Interviewer: The target is a MoaD/ThiS family protein from Thermoprotei: MARVRVRFYGRLVDIVGEREMELDGVEKLSDVYEKLKEKLGKKARLIFEETGEPRTGIIVVINGEAASFRGGKEAKLSHGDSITLDSIDVIQVEGGG

The starting minibinder is: SWEERAVKRYVKRLNKAYRQGLISDEEYKELLELGGAFRIFVREPVDRKPTRKRLEKLLKRVEKLQKRAKNKYVRKAAHFLIRMIRRFLYELQ

The predicted pose of the binder on its target:
């Protein structure tokens, strides 16, 4: 189980209400996603698809590397890791597009 | 900064190509992630900025995409991103 730091940029700061937070008790990136969904409640749909994956235009890096380089949601996390989420302005892909 | 403006132009071109059906969902998501990773690299404060080696790894991934892509719009987007990353690497000196 790891303690990690999560940082947000852009619109995500307004959605989350914080620029940075710490999360305990995570082993992989999907655990971070689950804890964020718990904190966000109904707002979670603004960041995550119903599948649990980040929506198109939400970019996730772990210690400066794109999450997909590390195995995506299955990426293993270590104590002290930094996770960054940012939102790129995309055309809203409504209907799963 | 020139980096933020360049990423904005890159994304705008991607959005247009995607809207016009010129790149697939998978191509669009991959190119957004690669460009977004570069933008995060640019935005991180100096004491948290990933190493030069990690940016070079990102560059190598984009170069591989450019070489394997059959879609000319994907190749053009990759080329744009490669030039942005290479310029940034040069200016870090």
């Amino acid at each position: 189980m790891a303690r990690v730091r999560v940082r947000f940029y852009g619109r995500l700061v307004d959605i989350v209400g914080e620029r940075e937070m710490e999360l305990d008790g995570v082993e992989k990136l999907s655990d971070v996603y689950e804890k964020l969904k718990e904190k966000l409640g109904k707002k979670a749909r603004l960041i995550f698809e119903e599948t649990g994956e980040p929506r198109t235009g939400i970019i996730v890096v772990i210690n400066g590397e794109a999450a997909s380089f590390r195995g995506g949601k299955e990426a293993k996390l270590s104590h002290g890791d930094s996770i960054t989420l940012d939102s790129i302005d995309v055309i809203q892909v409504e209907g799963g597009g | 900064s020139w980096e933020e403006r360049a990423v904005k132009r890159y994304v705008k071109r991607l959005n247009k190509a995607y809207r016009q059906g010129l790149i697939s969902d998978e191509e669009y998501k991959e190119l957004l992630e690669l460009g977004g990773a570069f933008r995060i690299f640019v935005r991180e404060p100096v004491d948290r900025k990933p190493t030069r080696k990690r940016l070079e790894k990102l560059l190598k991934r984009v170069e591989k995409l450019q070489k394997r892509a059959k879609n000319k719009y994907v190749r053009k987007a990759a080329h744009f991103l490669i030039r942005m990353i290479r310029r940034f690497l040069y200016e870090l000196q």

Designer: All structures and binding outcomes here are computed predictions, not measurements.

Interviewer: What does K12R/E30K do?

Designer: The binder's Lys12, in helix 1, and Glu30, in helix 2, have no steady contact with the target. The variant outperforms the start in silico. Neither new residue makes steady contact either, though binder Tyr18 and Tyr28 now rest against target Val93. Added positive charge might help indirectly, but the contacts don't settle the cause. Both substitutions carry forward into the best design so far.

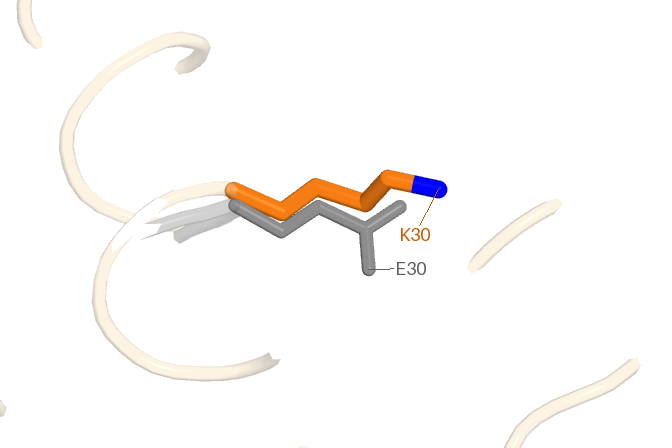
E30K, with the old side chain gray and the new one orange; target residues, blue in close-ups, are too distant to be drawn here. These views use one predicted model apiece and draw its polar contacts as dashes; the text follows the consensus of the predictions, so the two can differ.

Interviewer: What about K16R/R61Q on that design?

Designer: Lys16 in helix 1 makes no lasting contact, while Arg61 in helix 3 lies against target Phe69. Predicted affinity is lower, so neither is kept. Arg16 stays clear and Gln61 still meets Phe69, but binder Ile40 loses target Ile59, and binder Glu44 loses its hydrogen bond to target Thr84. Why these shift is unclear.

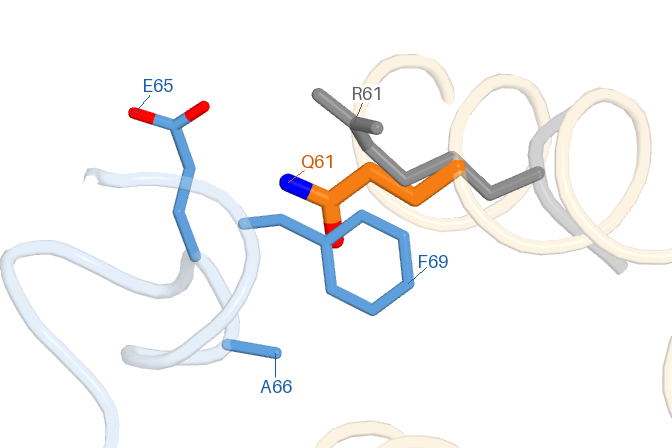
R61Q with target Glu65, Ala66 and Phe69.

Interviewer: And K49L/R61Q?

Designer: This pairs the same substitution beside target Phe69 with one at Lys49, a loop residue without steady contact. The predicted loss is large. Gln61 keeps Phe69 and adds a hydrogen bond to target Glu65, and Leu49 stays off the target. However, neighbouring Arg48 loses target Arg7 and Glu20, so the leucine may disturb the binder's loop.

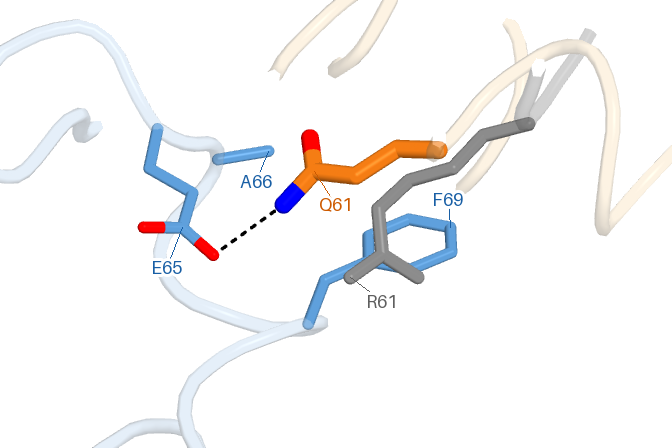
R61Q beside target Glu65, Ala66 and Phe69.

Interviewer: How does Y28I/R48E fare?

Designer: Tyr28 in helix 2 hydrogen-bonds to the backbone of target Ile91 and touches Val93. Arg48 sits near the target's like-charged Arg5 and Arg7, but bonds with its Glu20 and Ser82. The variant underperforms badly in silico. Glu48 forms a salt bridge with Arg7, yet Ile28 has no steady contact and binder Leu32 loses target Val90. Losing tyrosine's reach and hydroxyl may outweigh the new charge pair.

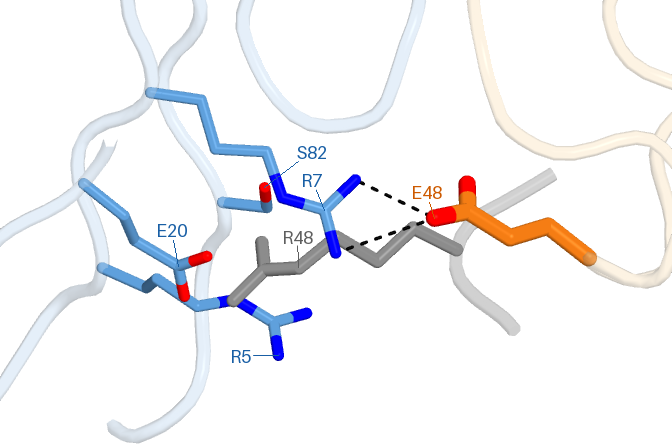
R48E with target Arg5, Arg7, Glu20 and Ser82.

Interviewer: What happens with N15A/K57H?

Designer: Asn15 in helix 1 leans on target Ile91, and Lys57 in helix 3 forms a salt bridge with target Glu65. The pair is predicted to diminish binding. Ala15 only grazes target Val90, and His57, shorter and mostly uncharged, hardly reaches Glu65. Binder Tyr18, Arg19 and Tyr28 also lose contacts with the target's tail, around Ile91 and Val93. Either substitution could be responsible.

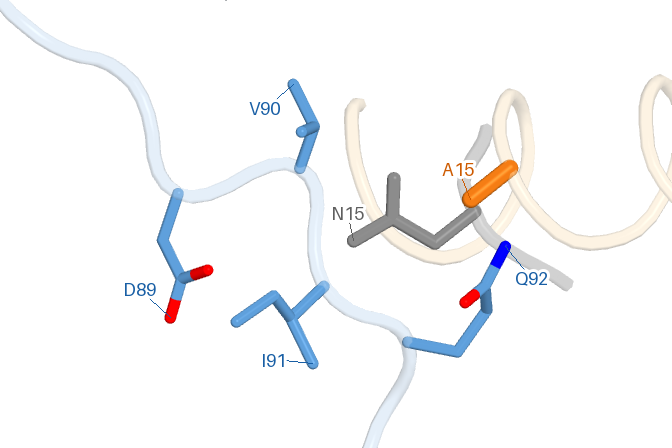
N15A with target Asp89, Val90, Ile91 and Gln92.

Interviewer: What about P50H/R54V?

Designer: Pro50 in the binder's loop rests on target Gly64, and Arg54 in helix 3 hydrogen-bonds to the backbone of target Asn63. Predicted affinity is much lower. His50 takes over that bond and Val54 meets target Gly64 and Glu65, but binder Tyr28 and Leu32 lose their hold on the tail. Removing the rigid proline may change how the binder sits.

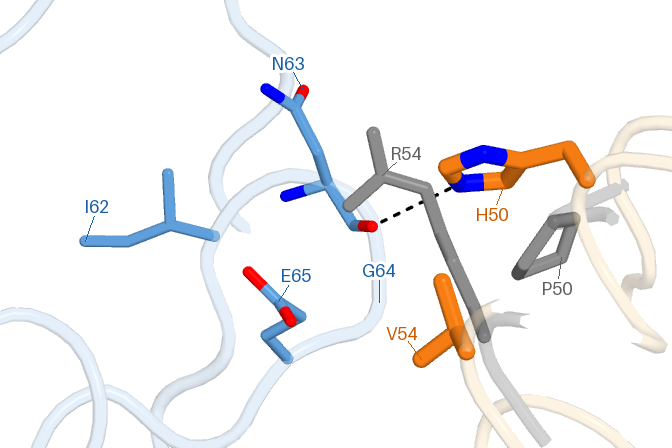
P50H/R54V with target Ile62, Asn63, Gly64 and Glu65.

Interviewer: And R19D/R54E?

Designer: Arg19 in helix 1 touches target Ile91, and Arg54 has its bond to target Asn63. This is a predicted loss. Asp19 keeps Ile91, but Glu54 only brushes target Asn63 and Gly64, and binder Pro50 loses Gly64. Glutamate cannot donate arginine's hydrogen bond, and its charge may be unwelcome near target Glu65.

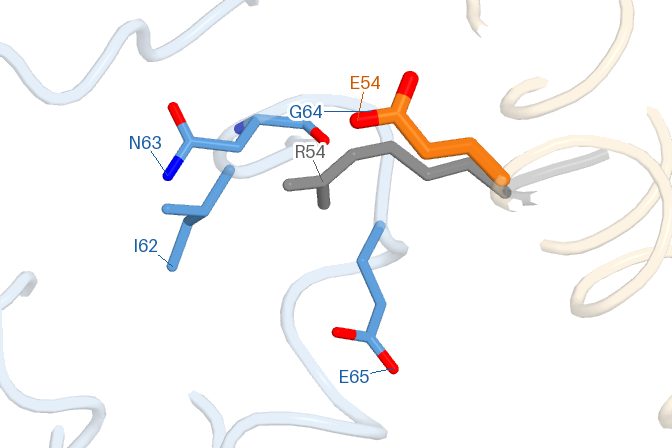
R54E with target Ile62, Asn63, Gly64 and Glu65.

Interviewer: What does D25E/E44D do?

Designer: Asp25 in helix 2 touches target Val93. Glu44, in the loop, makes a salt bridge with target Arg7 and hydrogen bonds to Tyr9 and Thr84. The variant underperforms in silico. Glu25 loses its contact, while Asp44 keeps the salt bridge and still touches Tyr9 but drops both hydrogen bonds. Aspartate is probably too short to serve all three partners.

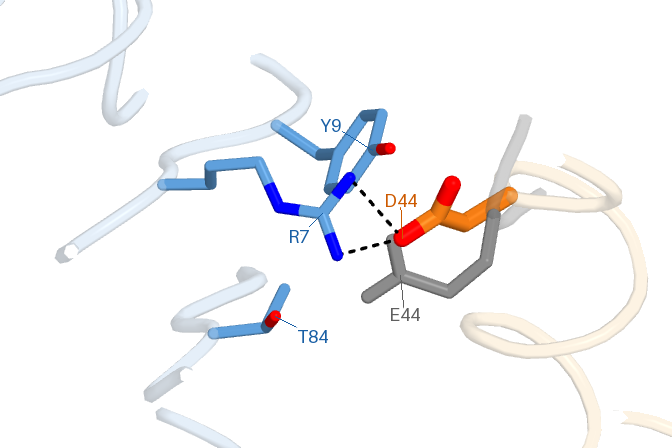
E44D with target Arg7, Tyr9 and Thr84.

Interviewer: How about L34M/R54T?

Designer: Leu34 in helix 2 sits against target Phe69, and Arg54 bonds to the target's Asn63 backbone. The pair is predicted to boost binding. Met34 keeps Phe69 and Thr54 settles against target Gly64, although the Asn63 bond goes and binder Tyr28 loses target Val93. Flexible methionine may fit the ring better, or compact threonine may suit the glycine loop. Both join the best design so far.

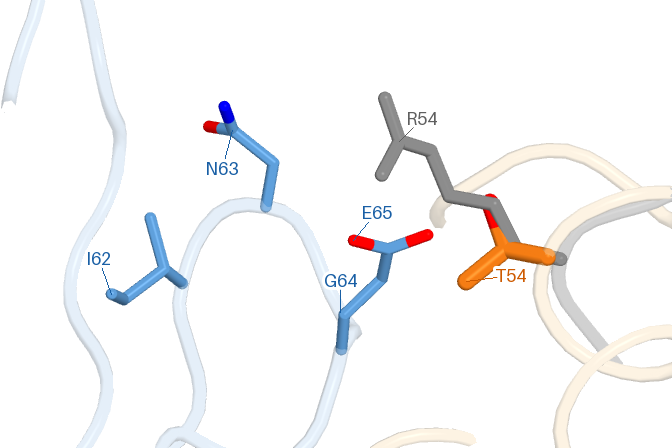
R54T with target Ile62, Asn63, Gly64 and Glu65.

Interviewer: What does F41L/R43Y do to that design?

Designer: Both sit in helix 2. Phe41 has no steady contact, while Arg43 lies against target Tyr9 and forms a salt bridge with Asp86. The variant is predicted to be very damaging. Leu41 reaches target Gly64, binder Pro50 loses it, and Tyr43 holds no steady contact. Neutral tyrosine cannot replace the charge pair, which likely contributes.

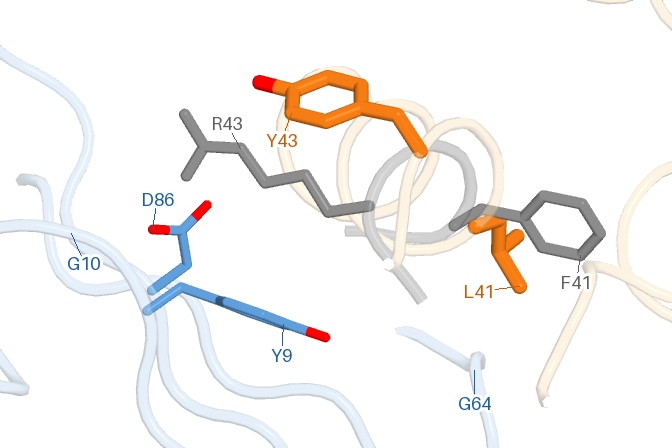
F41L/R43Y with target Tyr9, Gly10, Gly64 and Asp86.

Interviewer: And M34L/F41L?

Designer: Met34, against target Phe69, returns to leucine, and Phe41 again starts without steady contact. Predicted affinity is lower. Leu34 keeps Phe69, and Leu41 again meets target Gly64 while binder Pro50 loses it. Binder Glu44 also drops its hydrogen bond to target Tyr9. Leu41 may unsettle the nearby loop, so this doesn't establish methionine's advantage.

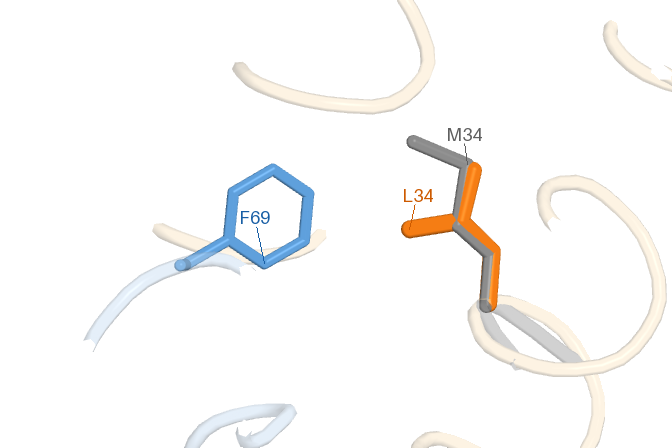
M34L with target Phe69.

Interviewer: What about K8A/R43Y?

Designer: Lys8 in helix 1 has no steady partner, and Arg43 engages target Tyr9 and Asp86. The result is a predicted loss. Ala8 stays off the target, and Tyr43 only skims Tyr9. The missing salt bridge is the likeliest cause.

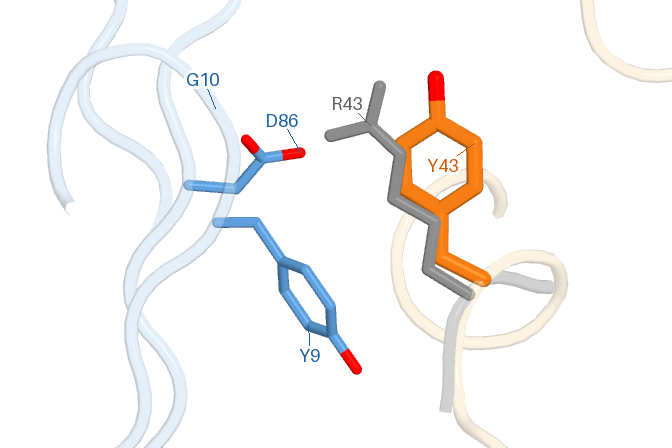
R43Y with target Tyr9, Gly10 and Asp86.

Interviewer: And K8A/R61Q?

Designer: Lys8 is free of the target, and Arg61 lies on target Phe69. The pair is predicted to be tolerated, with about the same result, and is not kept. Gln61 retains Phe69, and binder Lys57 adds packing against target Glu65. This suggests that Arg61's charge is dispensable here, and that R43Y drives the loss in K8A/R43Y.

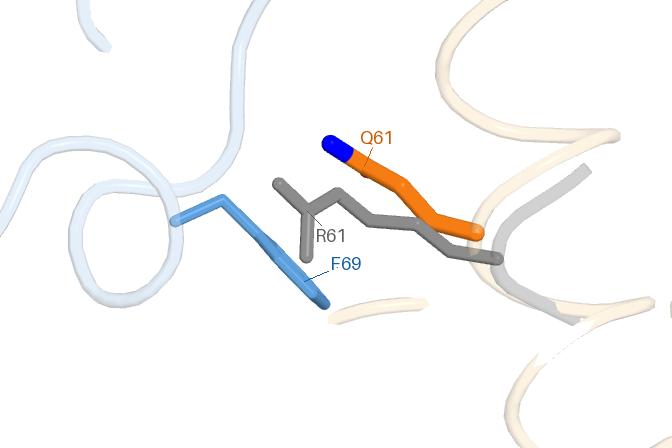
R61Q with target Phe69.

Interviewer: How does R43Y/E63K fare?

Designer: Arg43 has its contacts with target Tyr9 and Asp86, while binder Glu63 in helix 3 has no steady ones. Predicted affinity falls sharply. Tyr43 scarcely meets Tyr9, Lys63 stays clear, and binder Leu32 loses target Val90. Losing the Asp86 bridge fits all three R43Y variants, though it doesn't explain their differing severity.

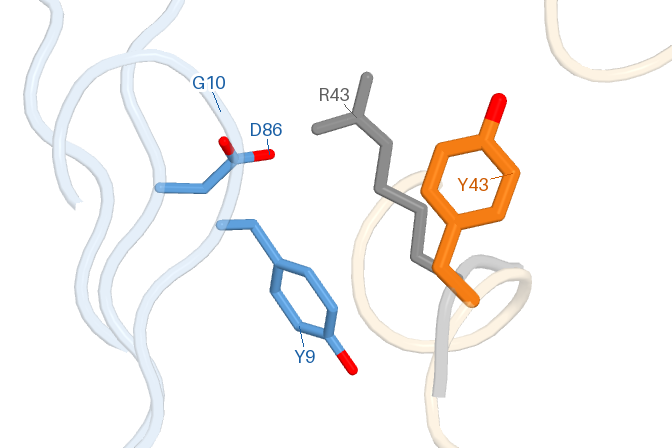
R43Y beside target Tyr9, Gly10 and Asp86.

Interviewer: What happens with R48G/R61K?

Designer: Arg48 now just sits near the positive target residues Arg5 and Arg7, and Arg61 touches target Phe69. The variant underperforms in silico. Gly48 makes no steady contact, and Lys61 keeps Phe69. Relieving repulsion ought to help, but glycine may leave the loop too flexible. The contacts alone don't explain it.

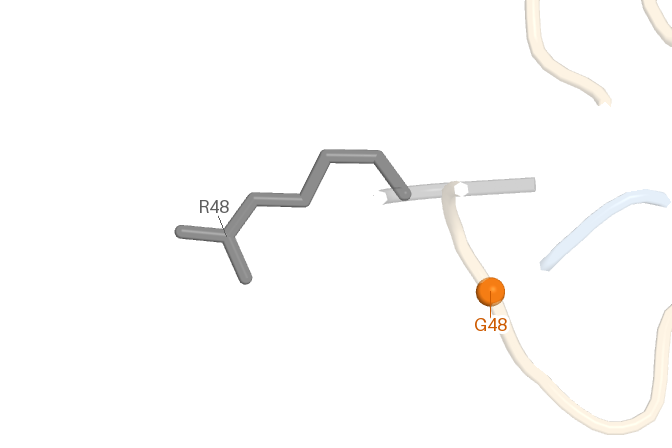
R48G, with the old binder laid onto the new pose and no target residue close enough to be drawn.

Interviewer: And D25S/E33T?

Designer: Both are in helix 2. Asp25 now has no steady contact, while Glu33 touches target Ala66 and hydrogen-bonds to the backbone and side chain of Ser68. Predicted affinity is essentially unchanged, and the best design so far stands. Ser25 stays free, and Thr33 only brushes target Ile59, Ala66, Ser68 and Phe69. The Ser68 bonds appear expendable, perhaps because water competes for them.

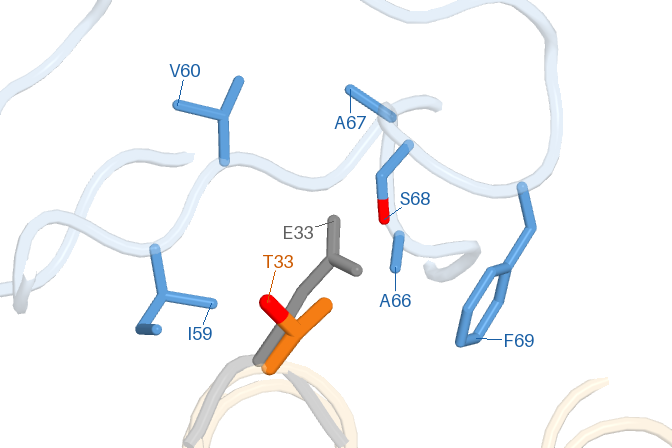
E33T with target Ile59, Val60, Ala66, Ala67, Ser68 and Phe69.

Interviewer: What about A37S/E44Q?

Designer: Ala37 in helix 2 lightly touches target Ile59, Val61 and Ala66, and Glu44 engages target Arg7, Tyr9 and Thr84. This is predicted to diminish binding. Gln44 keeps both hydrogen bonds but loses the Arg7 salt bridge and the packing on Tyr9, suggesting that charge matters as well as length. Ser37 keeps its light contacts, though a hydroxyl may suit that nonpolar patch poorly.

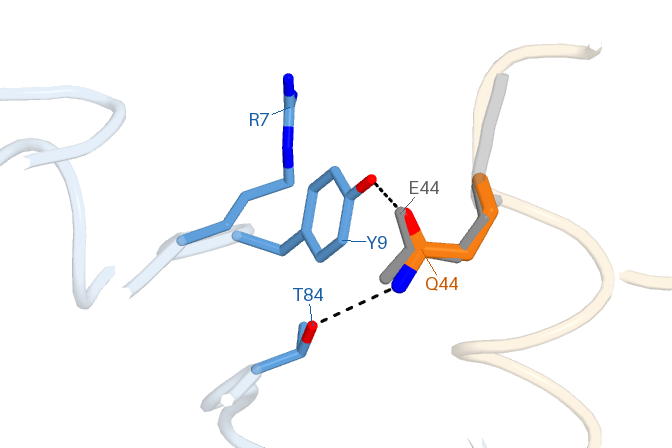
E44Q with target Arg7, Tyr9 and Thr84.

Interviewer: What does L32S/I40R do?

Designer: In helix 2, Leu32 rests on target Val90, and Ile40 nestles against target Ile59, Val61, Thr84 and Asp86. The predicted loss is large, and the binder shifts position. Ser32 only grazes target Ile59 and Ile88, Arg40 hardly reaches Thr84, and binder Arg43 and Glu44 lose their salt bridges. Polar replacements probably undo the hydrophobic packing that positions this helix.

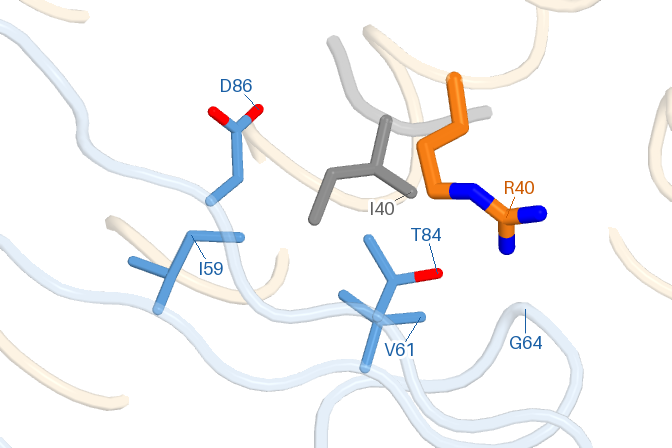
I40R with target Ile59, Val61, Gly64, Thr84 and Asp86.

Interviewer: And E33F/R61L?

Designer: Glu33 meets target Ala66 and Ser68, and Arg61 lies on target Phe69. The variant underperforms severely in silico. The binder's placement is too uncertain to assign new contacts. Since threonine is tolerated at position 33, phenylalanine's bulk could be the trouble, but Leu61 cannot be excluded.

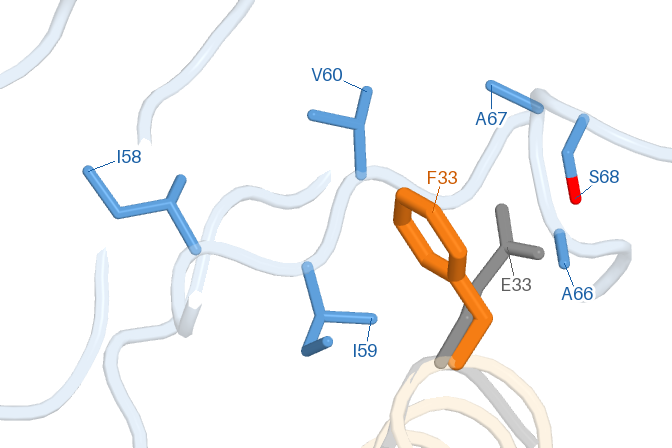
E33F with target Ile58, Ile59, Val60, Ala66, Ala67 and Ser68.

Interviewer: Which design is best overall?

Designer: The one carrying K12R/E30K/L34M/R54T. It far outperforms the start in silico, with a confidently predicted interface. Its sequence is: SWEERAVKRYVRRLNKAYRQGLISDEEYKKLLEMGGAFRIFVREPVDRKPTRKTLEKLLKRVEKLQKRAKNKYVRKAAHFLIRMIRRFLYELQ

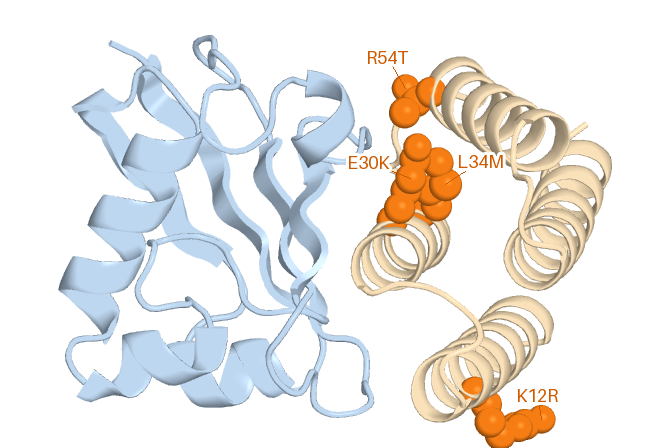
The whole final complex, with the target pale blue, the binder pale orange and side chains that differ from the start as orange spheres.

Interviewer: What does this target want from a binder?

Designer: The predictions favor a hydrophobic anchor flanked by charge pairs, although paired substitutions leave individual contributions uncertain. Binder Ile40 covers target Ile59 and Val61, and Leu32 covers Val90. Binder Arg39 and Arg43 supply positive charge to target Asp86, as Lys57 does to Glu65. Position 44 favors glutamate, with both the charge and the length for target Arg7, Tyr9 and Thr84.

Around these, binder Val11, Asn15, Tyr18 and Tyr28 hold the target's tail from Ile88 to Val93 through packing and backbone hydrogen bonds. Binder Pro50 and the compact Thr54 fit against target Gly64, while Met34, Leu58 and Arg61 offer aliphatic surface to target Phe69.

Binder position 33 can accept threonine, and 61 glutamine in some combinations. The predictions disfavor polar residues at 32 and 40, tyrosine at 43, a shorter or neutral residue at 44, and possibly bulk at 33. They also advise caution in the loop at 48 to 50, where every variant tried is a predicted loss, even those that gain a new bond.